# Editing a minibinder against a DMP19 domain protein

The target is the DNA mimic protein DMP19 C-terminal domain-containing protein from Bacteroidales.

Target sequence: MMQWIKKLFGIRCSEQITEELIERLPADKLCRKYIDGELASDMESEVFDSIMCAVELHAEVINGGFNQYYYNSGGERAQKAEDTFVKLGADRIADVVKRANDQYAANRDELQSVWDGTKEGFAHGYKEKLFDAFDDEYYALMRNDRQLYTMIGTYIKQHPQEFLTGMTE

Starting binder sequence: MSEEELKEAKRELERLAKEYREGVRNKDVEKLIKVLEGLKEFKEKYGDVPIPIDFIINMVYWKILKLLK

This is the structural model for those sequences.
């Protein structure tokens, strides 16, 4: 089933994840292969889903701030992203994410009502500066993708048992 | 799960995958967003079918995010 689905969506698995591979690869390269689906592992695992929640939040925030993140994602996975940064040992980042999540929760009904597909609706949170301070704090802590990838890859190296529990089909 | 339900789910997933591949080829982010929405609806409709739908959703969303960079 997994191989058939990977072919349909053009996802190629090139290597089996092993203790040797985890030890050998640089942390950022290990992370990139993992999140791109290139390693043979239990891709249905809770740890994979948690990591992707953090990766998705990072990508959105770097591109357009927390407003864009909540607009595009709906915020449904925001708590899991926050929890994942705690798990990764990134307490300062997790605190920024927590405070942004609290701000979104406090304004959710209003934001969702104004987010009607128009540019004016999308811009509402930026005009009100709802997330500006959190964006600035996040950018100060997370300056580029490689920093995130290294953090995740380091976690994999420190907890290889969470990533070696399954075999690919 | 019934064999007919599995066959229906596979046909729908193949349809979504075709739209995905066209969207990737054309770098058509709007089409890819529609595929993502369709995958979320697929999850609701076929939640008990043995298809790793969360993995697919994560990879499609990640692909969209990479194209927006």
């Amino acid at each position: 089933m997994m191989q058939w689905i990977k072919k349909l969506f053009g996802i190629r698995c090139s290597e089996q994840i092993t203790e040797e591979l985890i030890e050998r690869l640089p942390a950022d390269k290990l992370c990139r292969k993992y999140i791109d689906g290139e390693l043979a592992s239990d891709m249905e695992s809770e740890v994979f889903d948690s990591i992707m929640c953090a990766v998705e939040l990072h990508a959105e925030v770097i591109n357009g701030g927390f407003n864009q993140y909540y607009y595009n994602s709906g915020g449904e996975r925001a708590q899991k992203a926050e929890d994942t940064f705690v798990k990764l040992g990134a307490d300062r980042i997790a605190d920024v994410v927590k405070r942004a999540n609290d701000q979104y929760a406090a304004n959710r009904d209003e934001l969702q009502s104004v987010w009607d597909g128009t540019k004016e609706g999308f811009a509402h949170g930026y005009k009100e500066k709802l997330f500006d301070a959190f964006d600035d704090e996040y950018y100060a802590l997370m300056r580029n993708d490689r920093q995130l990838y290294t953090m995740i890859g380091t976690y994999i190296k420190q907890h290889p048992q969470e990533f070696l529990t399954g075999m690919t089909e | 799960m019934s064999e007919e339900e599995l066959k229906e789910a596979k046909r729908e997933l193949e349809r979504l995958a075709k739209e995905y591949r066209e969207g990737v080829r054309n770098k058509d982010v709007e089409k890819l967003i529609k595929v993502l929405e369709g995958l979320k609806e697929f999850k609701e409709k076929y939640g008990d079918v043995p298809i790793p739908i969360d993995f697919i959703i994560n990879m499609v969303y990640w692909k969209i995010l990479k194209l927006l960079k």

All structures and binding effects described here are predicted by computation rather than measured in a laboratory.

Trial 1. Tyr61→Lys changes a residue in binder helix 3 that lies against target Glu56 and hydrogen-bonds to Glu60. Relative to the starting sequence, the edit makes the predicted interaction much weaker. No reliable bound arrangement emerges, which suggests that a positive charge cannot replace the ring and hydroxyl, even beside two acids.

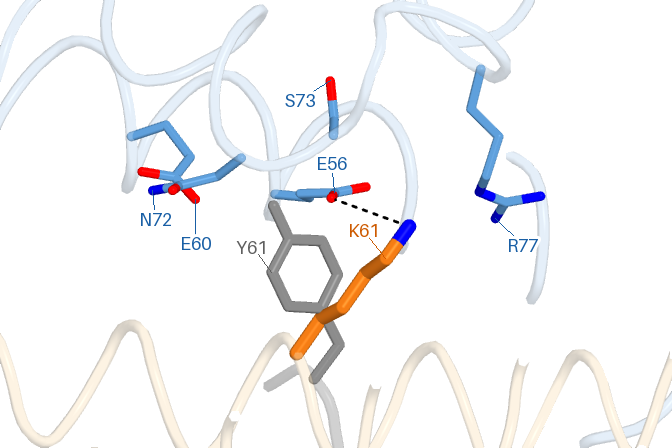
Tyr61→Lys beside target Glu56 and Glu60, with the old side chain gray, the new one orange and target residues blue. In every panel, a dashed line is a polar contact in that particular model; some don't hold up in repeat predictions, and the text doesn't count them.

Trial 2. Ile51→Val + Leu68→Met alters a loop residue grazing target Met1 and Ile5, and a helix 3 residue grazing target Asn63. In the model, this variant binds about as well as the parent sequence, the best design so far, and is not kept. Val51 settles against target Ile5, perhaps offsetting contacts lost elsewhere.

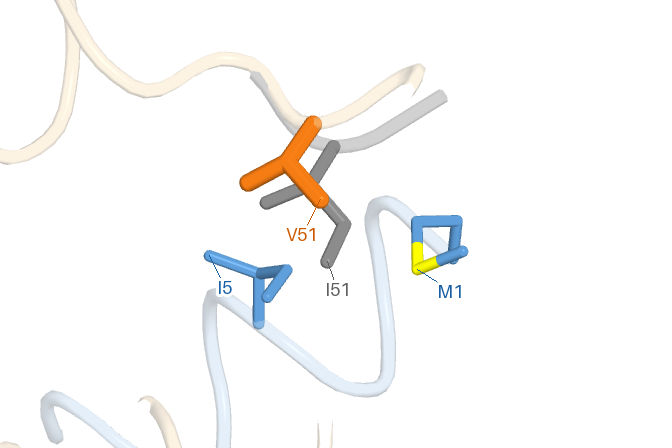
Ile51→Val near target Met1 and Ile5.

Trial 3. Pro52→Asn replaces a loop residue resting on target Met2, Ile5 and Glu44. Per the model, the edit probably boosts affinity, and the variant becomes the parent sequence. Asn52 only brushes target Ile5, so contacts do not explain the gain. Removing proline's backbone constraint may help the loop position helix 3.

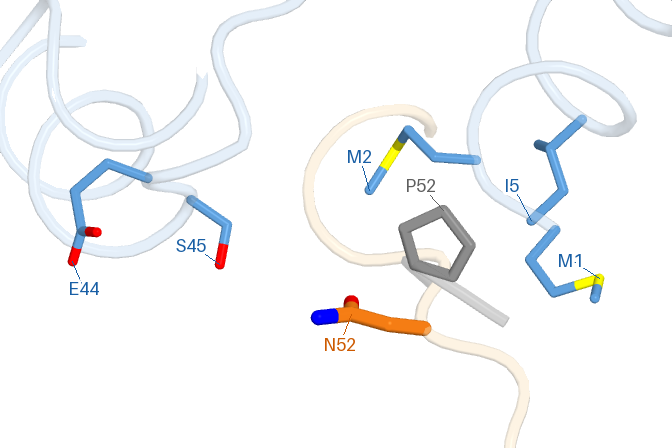
Pro52→Asn near target Met2, Ile5 and Glu44.

Trial 4. Ile56→Leu reshapes a helix 3 side chain touching target Ile5 and Phe9. Put simply, the binder is expected to stick less tightly. Leu56 keeps both partners, but binder Phe55 shifts from target Ile5 to Ile11. Moving the side chain's branch point may disturb the neighboring fit.

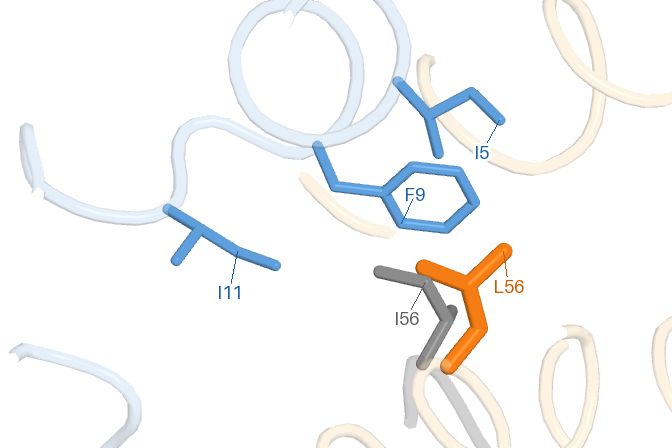
Ile56→Leu among target Ile5, Phe9 and Ile11.

Trial 5. Lys10→Ala + Leu65→Tyr changes a helix 1 contact with target Trp4 and a helix 3 contact with target Glu56, Ala59 and Glu60. The model estimates that binding diminishes sharply. Ala10 still meets Trp4, while Tyr65 leaves both glutamates and hydrogen-bonds to target Asp145. The ring may be too large for leucine's site, though neither edit is tested alone.

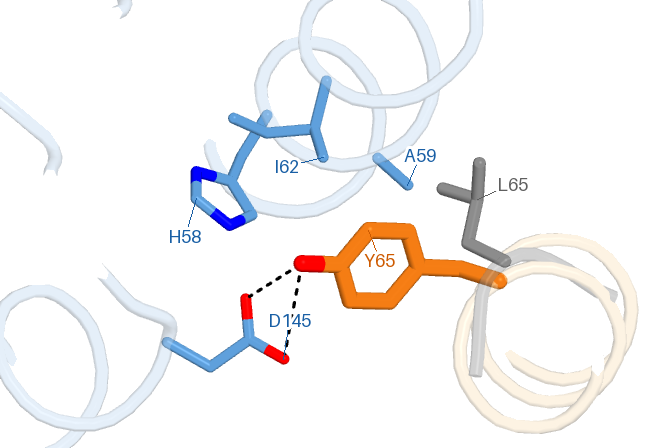
Leu65→Tyr near target Ala59, Ile62 and Asp145, with the old binder laid onto the new pose.

Trial 6. Leu39→Met alters a helix 2 residue that scarcely reaches target Phe9. Relative to the parent sequence, the predicted interaction is much weaker. Met39 is equally peripheral, but binder Phe55 shifts and binder Met59 loses target Phe48. The effect may therefore travel through the binder's own packing.

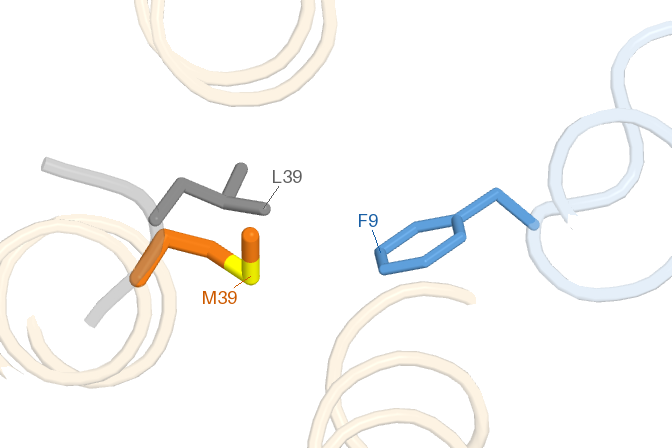
Leu39→Met near target Phe9.

Trial 7. Ile51→Val + Phe55→Leu shrinks the loop residue grazing target Ile5 and a helix 3 residue lying on target Met2, Ile5 and Lys6. The modelled variant behaves as a severely compromised binder. Val51 meets target Met1 and Ile5, while Leu55 trades Ile5 and Lys6 for target Met43, Glu44 and Phe48. Losing the aromatic ring may matter, but the edits cannot be separated.

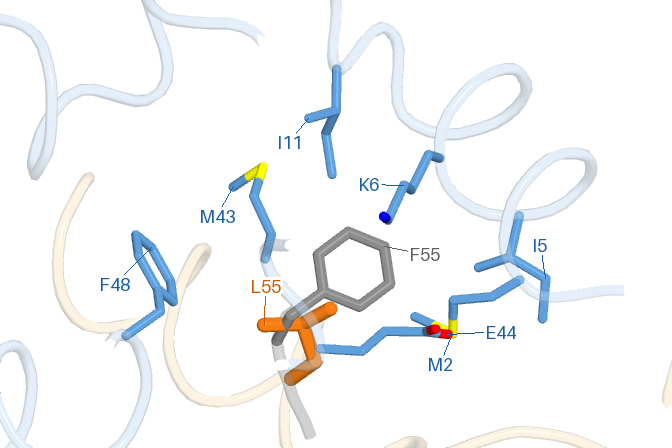
Phe55→Leu among target Met2, Ile5, Lys6, Met43 and Phe48.

Trial 8. Lys10→Gln + Glu14→Trp changes two helix 1 residues touching target Trp4, with Glu14 also reaching target Leu8. Per the model, the pair probably lowers affinity greatly. The binder cannot be placed with confidence, so crowding by the new tryptophan is only a conjecture.

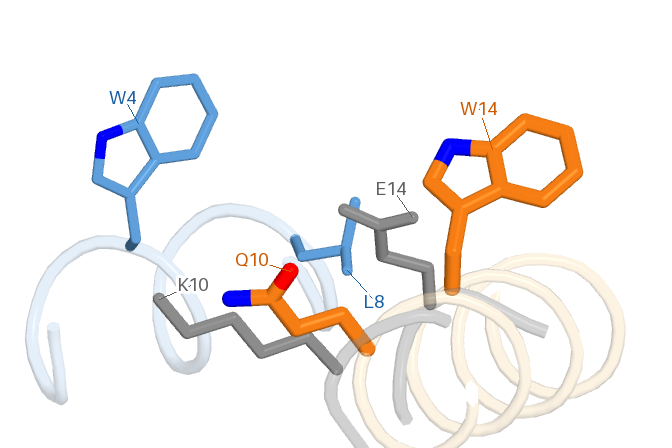
Lys10→Gln + Glu14→Trp near target Trp4 and Leu8.

Trial 9. Asn58→Met replaces a helix 3 residue that hydrogen-bonds to target Asp49 and Arg77 and leans on Met52. The binder is predicted to stick far less tightly. No dependable complex results, plausibly because methionine puts a nonpolar chain beside two charged groups without replacing their hydrogen bonds.

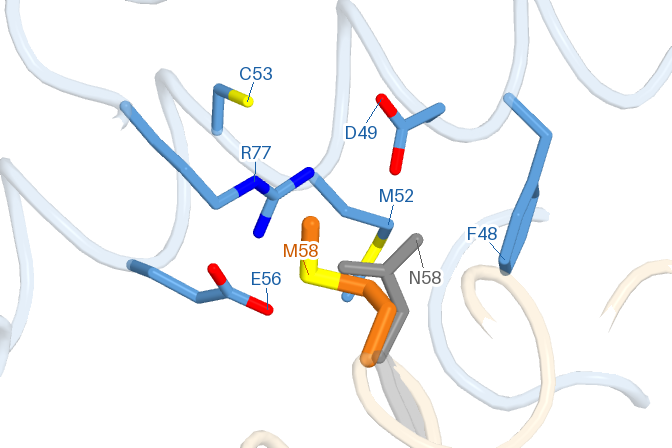
Asn58→Met near target Asp49, Met52 and Arg77, with the variant laid onto the earlier design's pose.

Trial 10. Leu39→Ser puts a small polar group at the helix 2 position skimming target Phe9. The model estimates that binding diminishes. Ser39 makes no steady target contact, and binder Met59 loses target Asp36 and Phe48. As in trial 6, leucine seems to support the binding face indirectly.

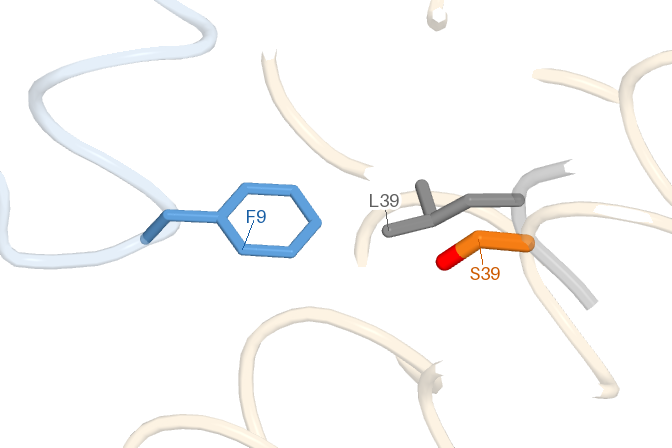
Leu39→Ser near target Phe9.

Trial 11. Asn58→Arg exchanges the hydrogen-bond partner of target Asp49 and Arg77 for a long, positive side chain. The predicted interaction is about as strong as that of the parent sequence, which stays in place. Arg58 forms a salt bridge with Asp49 but approaches the positive Arg77, so attraction and repulsion may cancel.

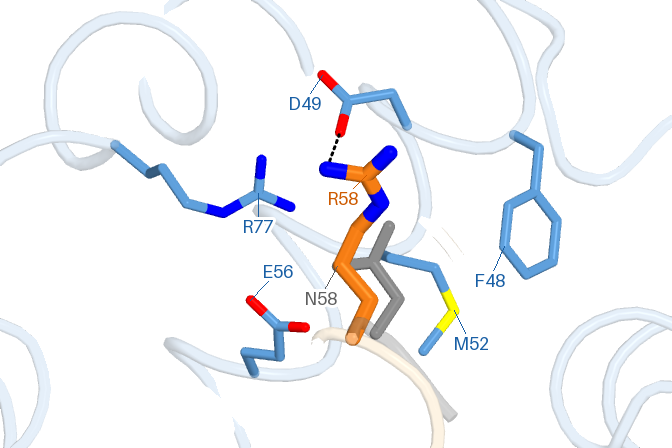
Asn58→Arg near target Asp49 and Arg77.

Trial 12. Arg21→Met changes a helix 1 residue that hydrogen-bonds to the backbone of target Leu8. In the model, the variant behaves as a compromised binder. Met21 lies against target Phe9 and Gly10, but this packing apparently does not repay the lost hydrogen bond.

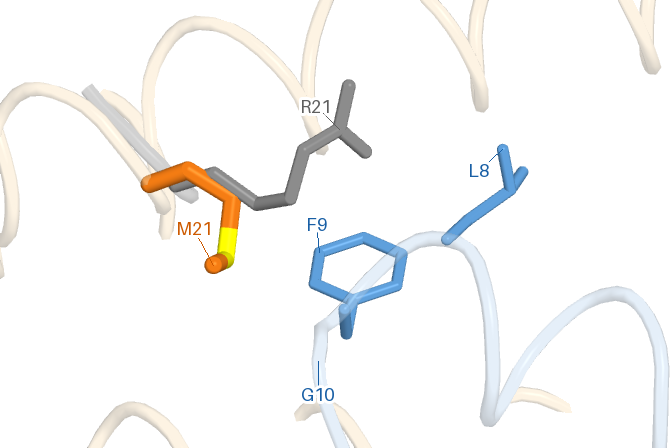
Arg21→Met near target Leu8, Phe9 and Gly10.

Trial 13. Phe55→Trp + Asn58→Thr alters the ring on target Met2, Ile5 and Lys6, and the amide contacting target Asp49, Met52 and Arg77. Per the model, the pair probably boosts affinity, and both edits enter the parent sequence. Trp55 keeps the ring's partners and adds target Met43 and Glu44, while Thr58 retains only Met52. The broader ring may outweigh the lost hydrogen bonds, although neither edit can be credited alone.

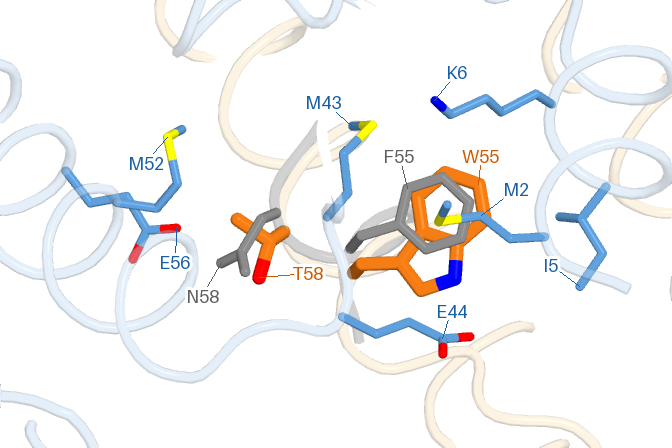
Phe55→Trp + Asn58→Thr among target Met2, Ile5, Lys6, Met43, Glu44 and Met52.

Trial 14. Asn52→Pro + Tyr61→Lys changes the loop residue now touching target Glu44 and the tyrosine at target Glu56 and Glu60. The binder is expected to hold on far less tightly. Pro52 meets target Met2 and Ile5, which binder Trp55 loses, and Lys61 hardly reaches the glutamates. Trials 1 and 3 suggest that both edits contribute.

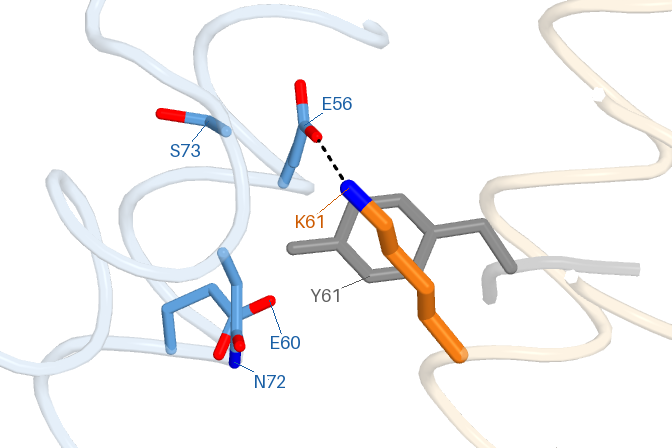
Tyr61→Lys near target Glu56, Glu60 and Asn72.

Trial 15. Ile51→Val trims one carbon from the loop residue now resting on target Met1. The model estimates that binding diminishes. Val51 still touches Met1, but binder Asn52 loses target Glu44 and binder Met59 loses target Ile11. Isoleucine may help seat the loop in this parent sequence, although valine is tolerated in trial 2's pairing.

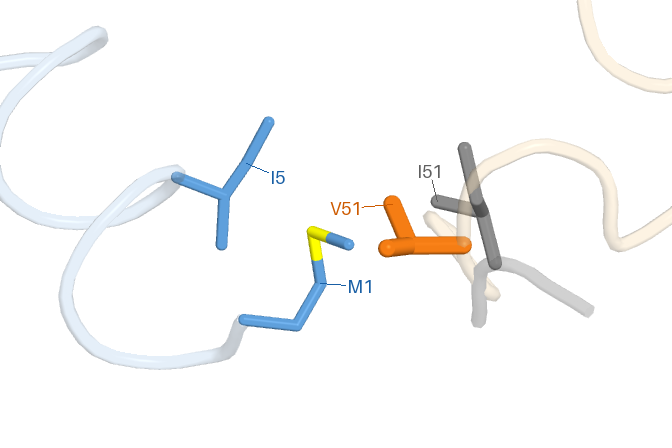
Ile51→Val beside target Met1 and Ile5.

Trial 16. Tyr61→Lys, alone in the current parent sequence, replaces the ring that lies on target Glu56 and hydrogen-bonds to Glu60. The predicted interaction becomes much weaker. Lys61 forms salt bridges with both glutamates, yet these apparently cannot match tyrosine's contacts, perhaps because ordering a flexible chain and stripping water from charges are costly.

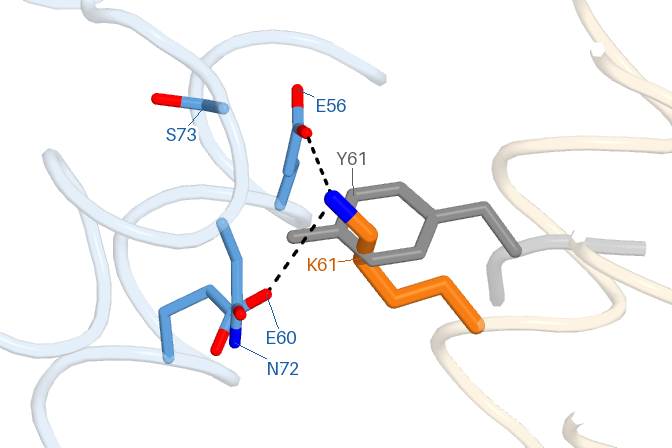
Tyr61→Lys beside target Glu56 and Glu60.

Trial 17. Ala17→Gly removes a helix 1 methyl group nestled against target Leu8 and Phe9. The modelled variant binds much like the parent sequence and is not carried forward. Gly17 makes only glancing contact, but binder Leu39 and Val60 now reach Phe9, which may compensate.

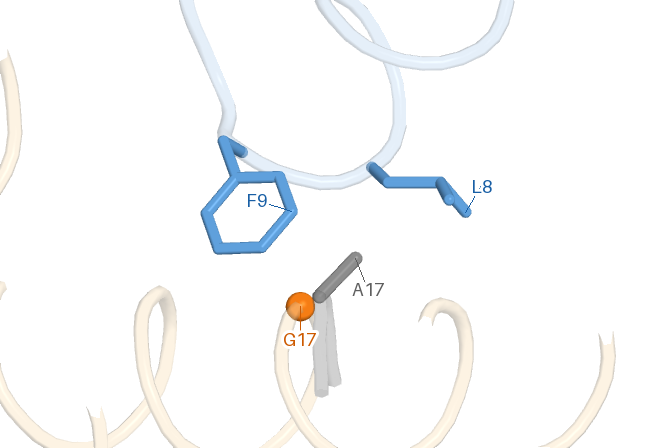
Ala17→Gly near target Leu8 and Phe9.

Trial 18. Leu16→Asp + Thr58→Ser changes a helix 1 residue grazing target Phe9 and the threonine on target Met52. Per the model, the pair probably leaves affinity about the same, and the parent sequence stands. Asp16 remains peripheral, while Ser58 keeps Met52 and hydrogen-bonds to target Glu56 and Arg77. These bonds may merely replace bonds to water, or the edits may offset each other.

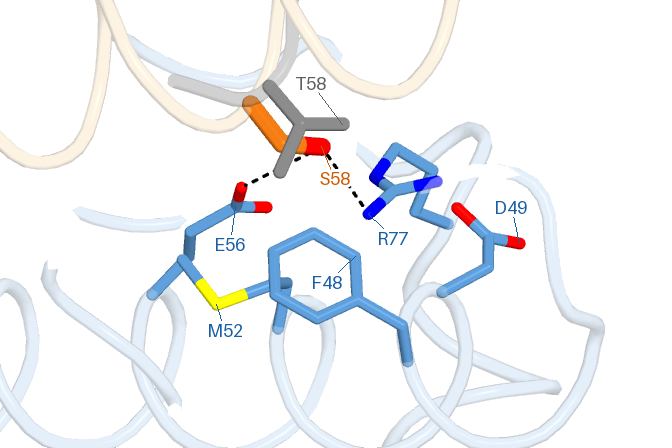
Thr58→Ser near target Met52, Glu56 and Arg77.

The best design comes from trial 13. It carries Pro52→Asn + Phe55→Trp + Asn58→Thr and is predicted to bind far better than the start, through a confidently modelled interface.

Final binder sequence: MSEEELKEAKRELERLAKEYREGVRNKDVEKLIKVLEGLKEFKEKYGDVPINIDWIITMVYWKILKLLK

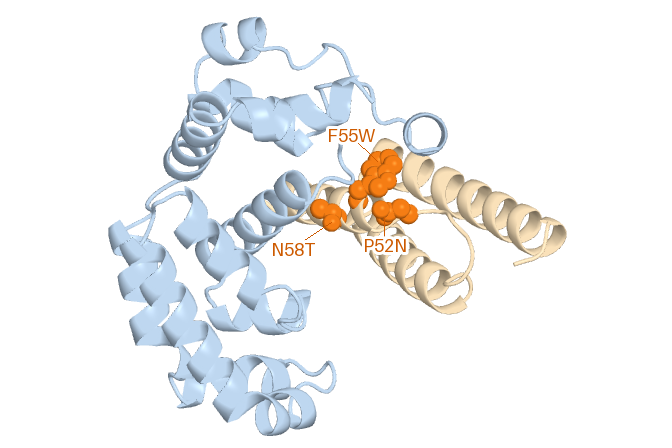
The final complex, with the target pale blue, the binder pale orange and side chains that differ from the start as orange spheres.

The predictions favor an interface carried mainly by binder helix 3. It offers a large aromatic residue at 55 for target Met2, Ile5 and Met43, isoleucine at 56 for target Ile5 and Phe9, and Tyr61 and Leu65 beside target Glu56 and Glu60. Position 58 accepts several polar side chains. Binder Met59 and Trp62 add nonpolar packing, and Lys66 and Lys69 pair with target Asp36 and Asp145, though these four binder positions are untested.

Helix 1 covers target Trp4, Leu8 and Phe9, with binder Arg21 supplying a hydrogen bond to the target backbone. In the binder's supporting positions, the predictions prefer Leu39, Ile51 and Asn52. They disfavor proline at 52, methionine at 21 or 58, and lysine at 61, even where that lysine gains salt bridges.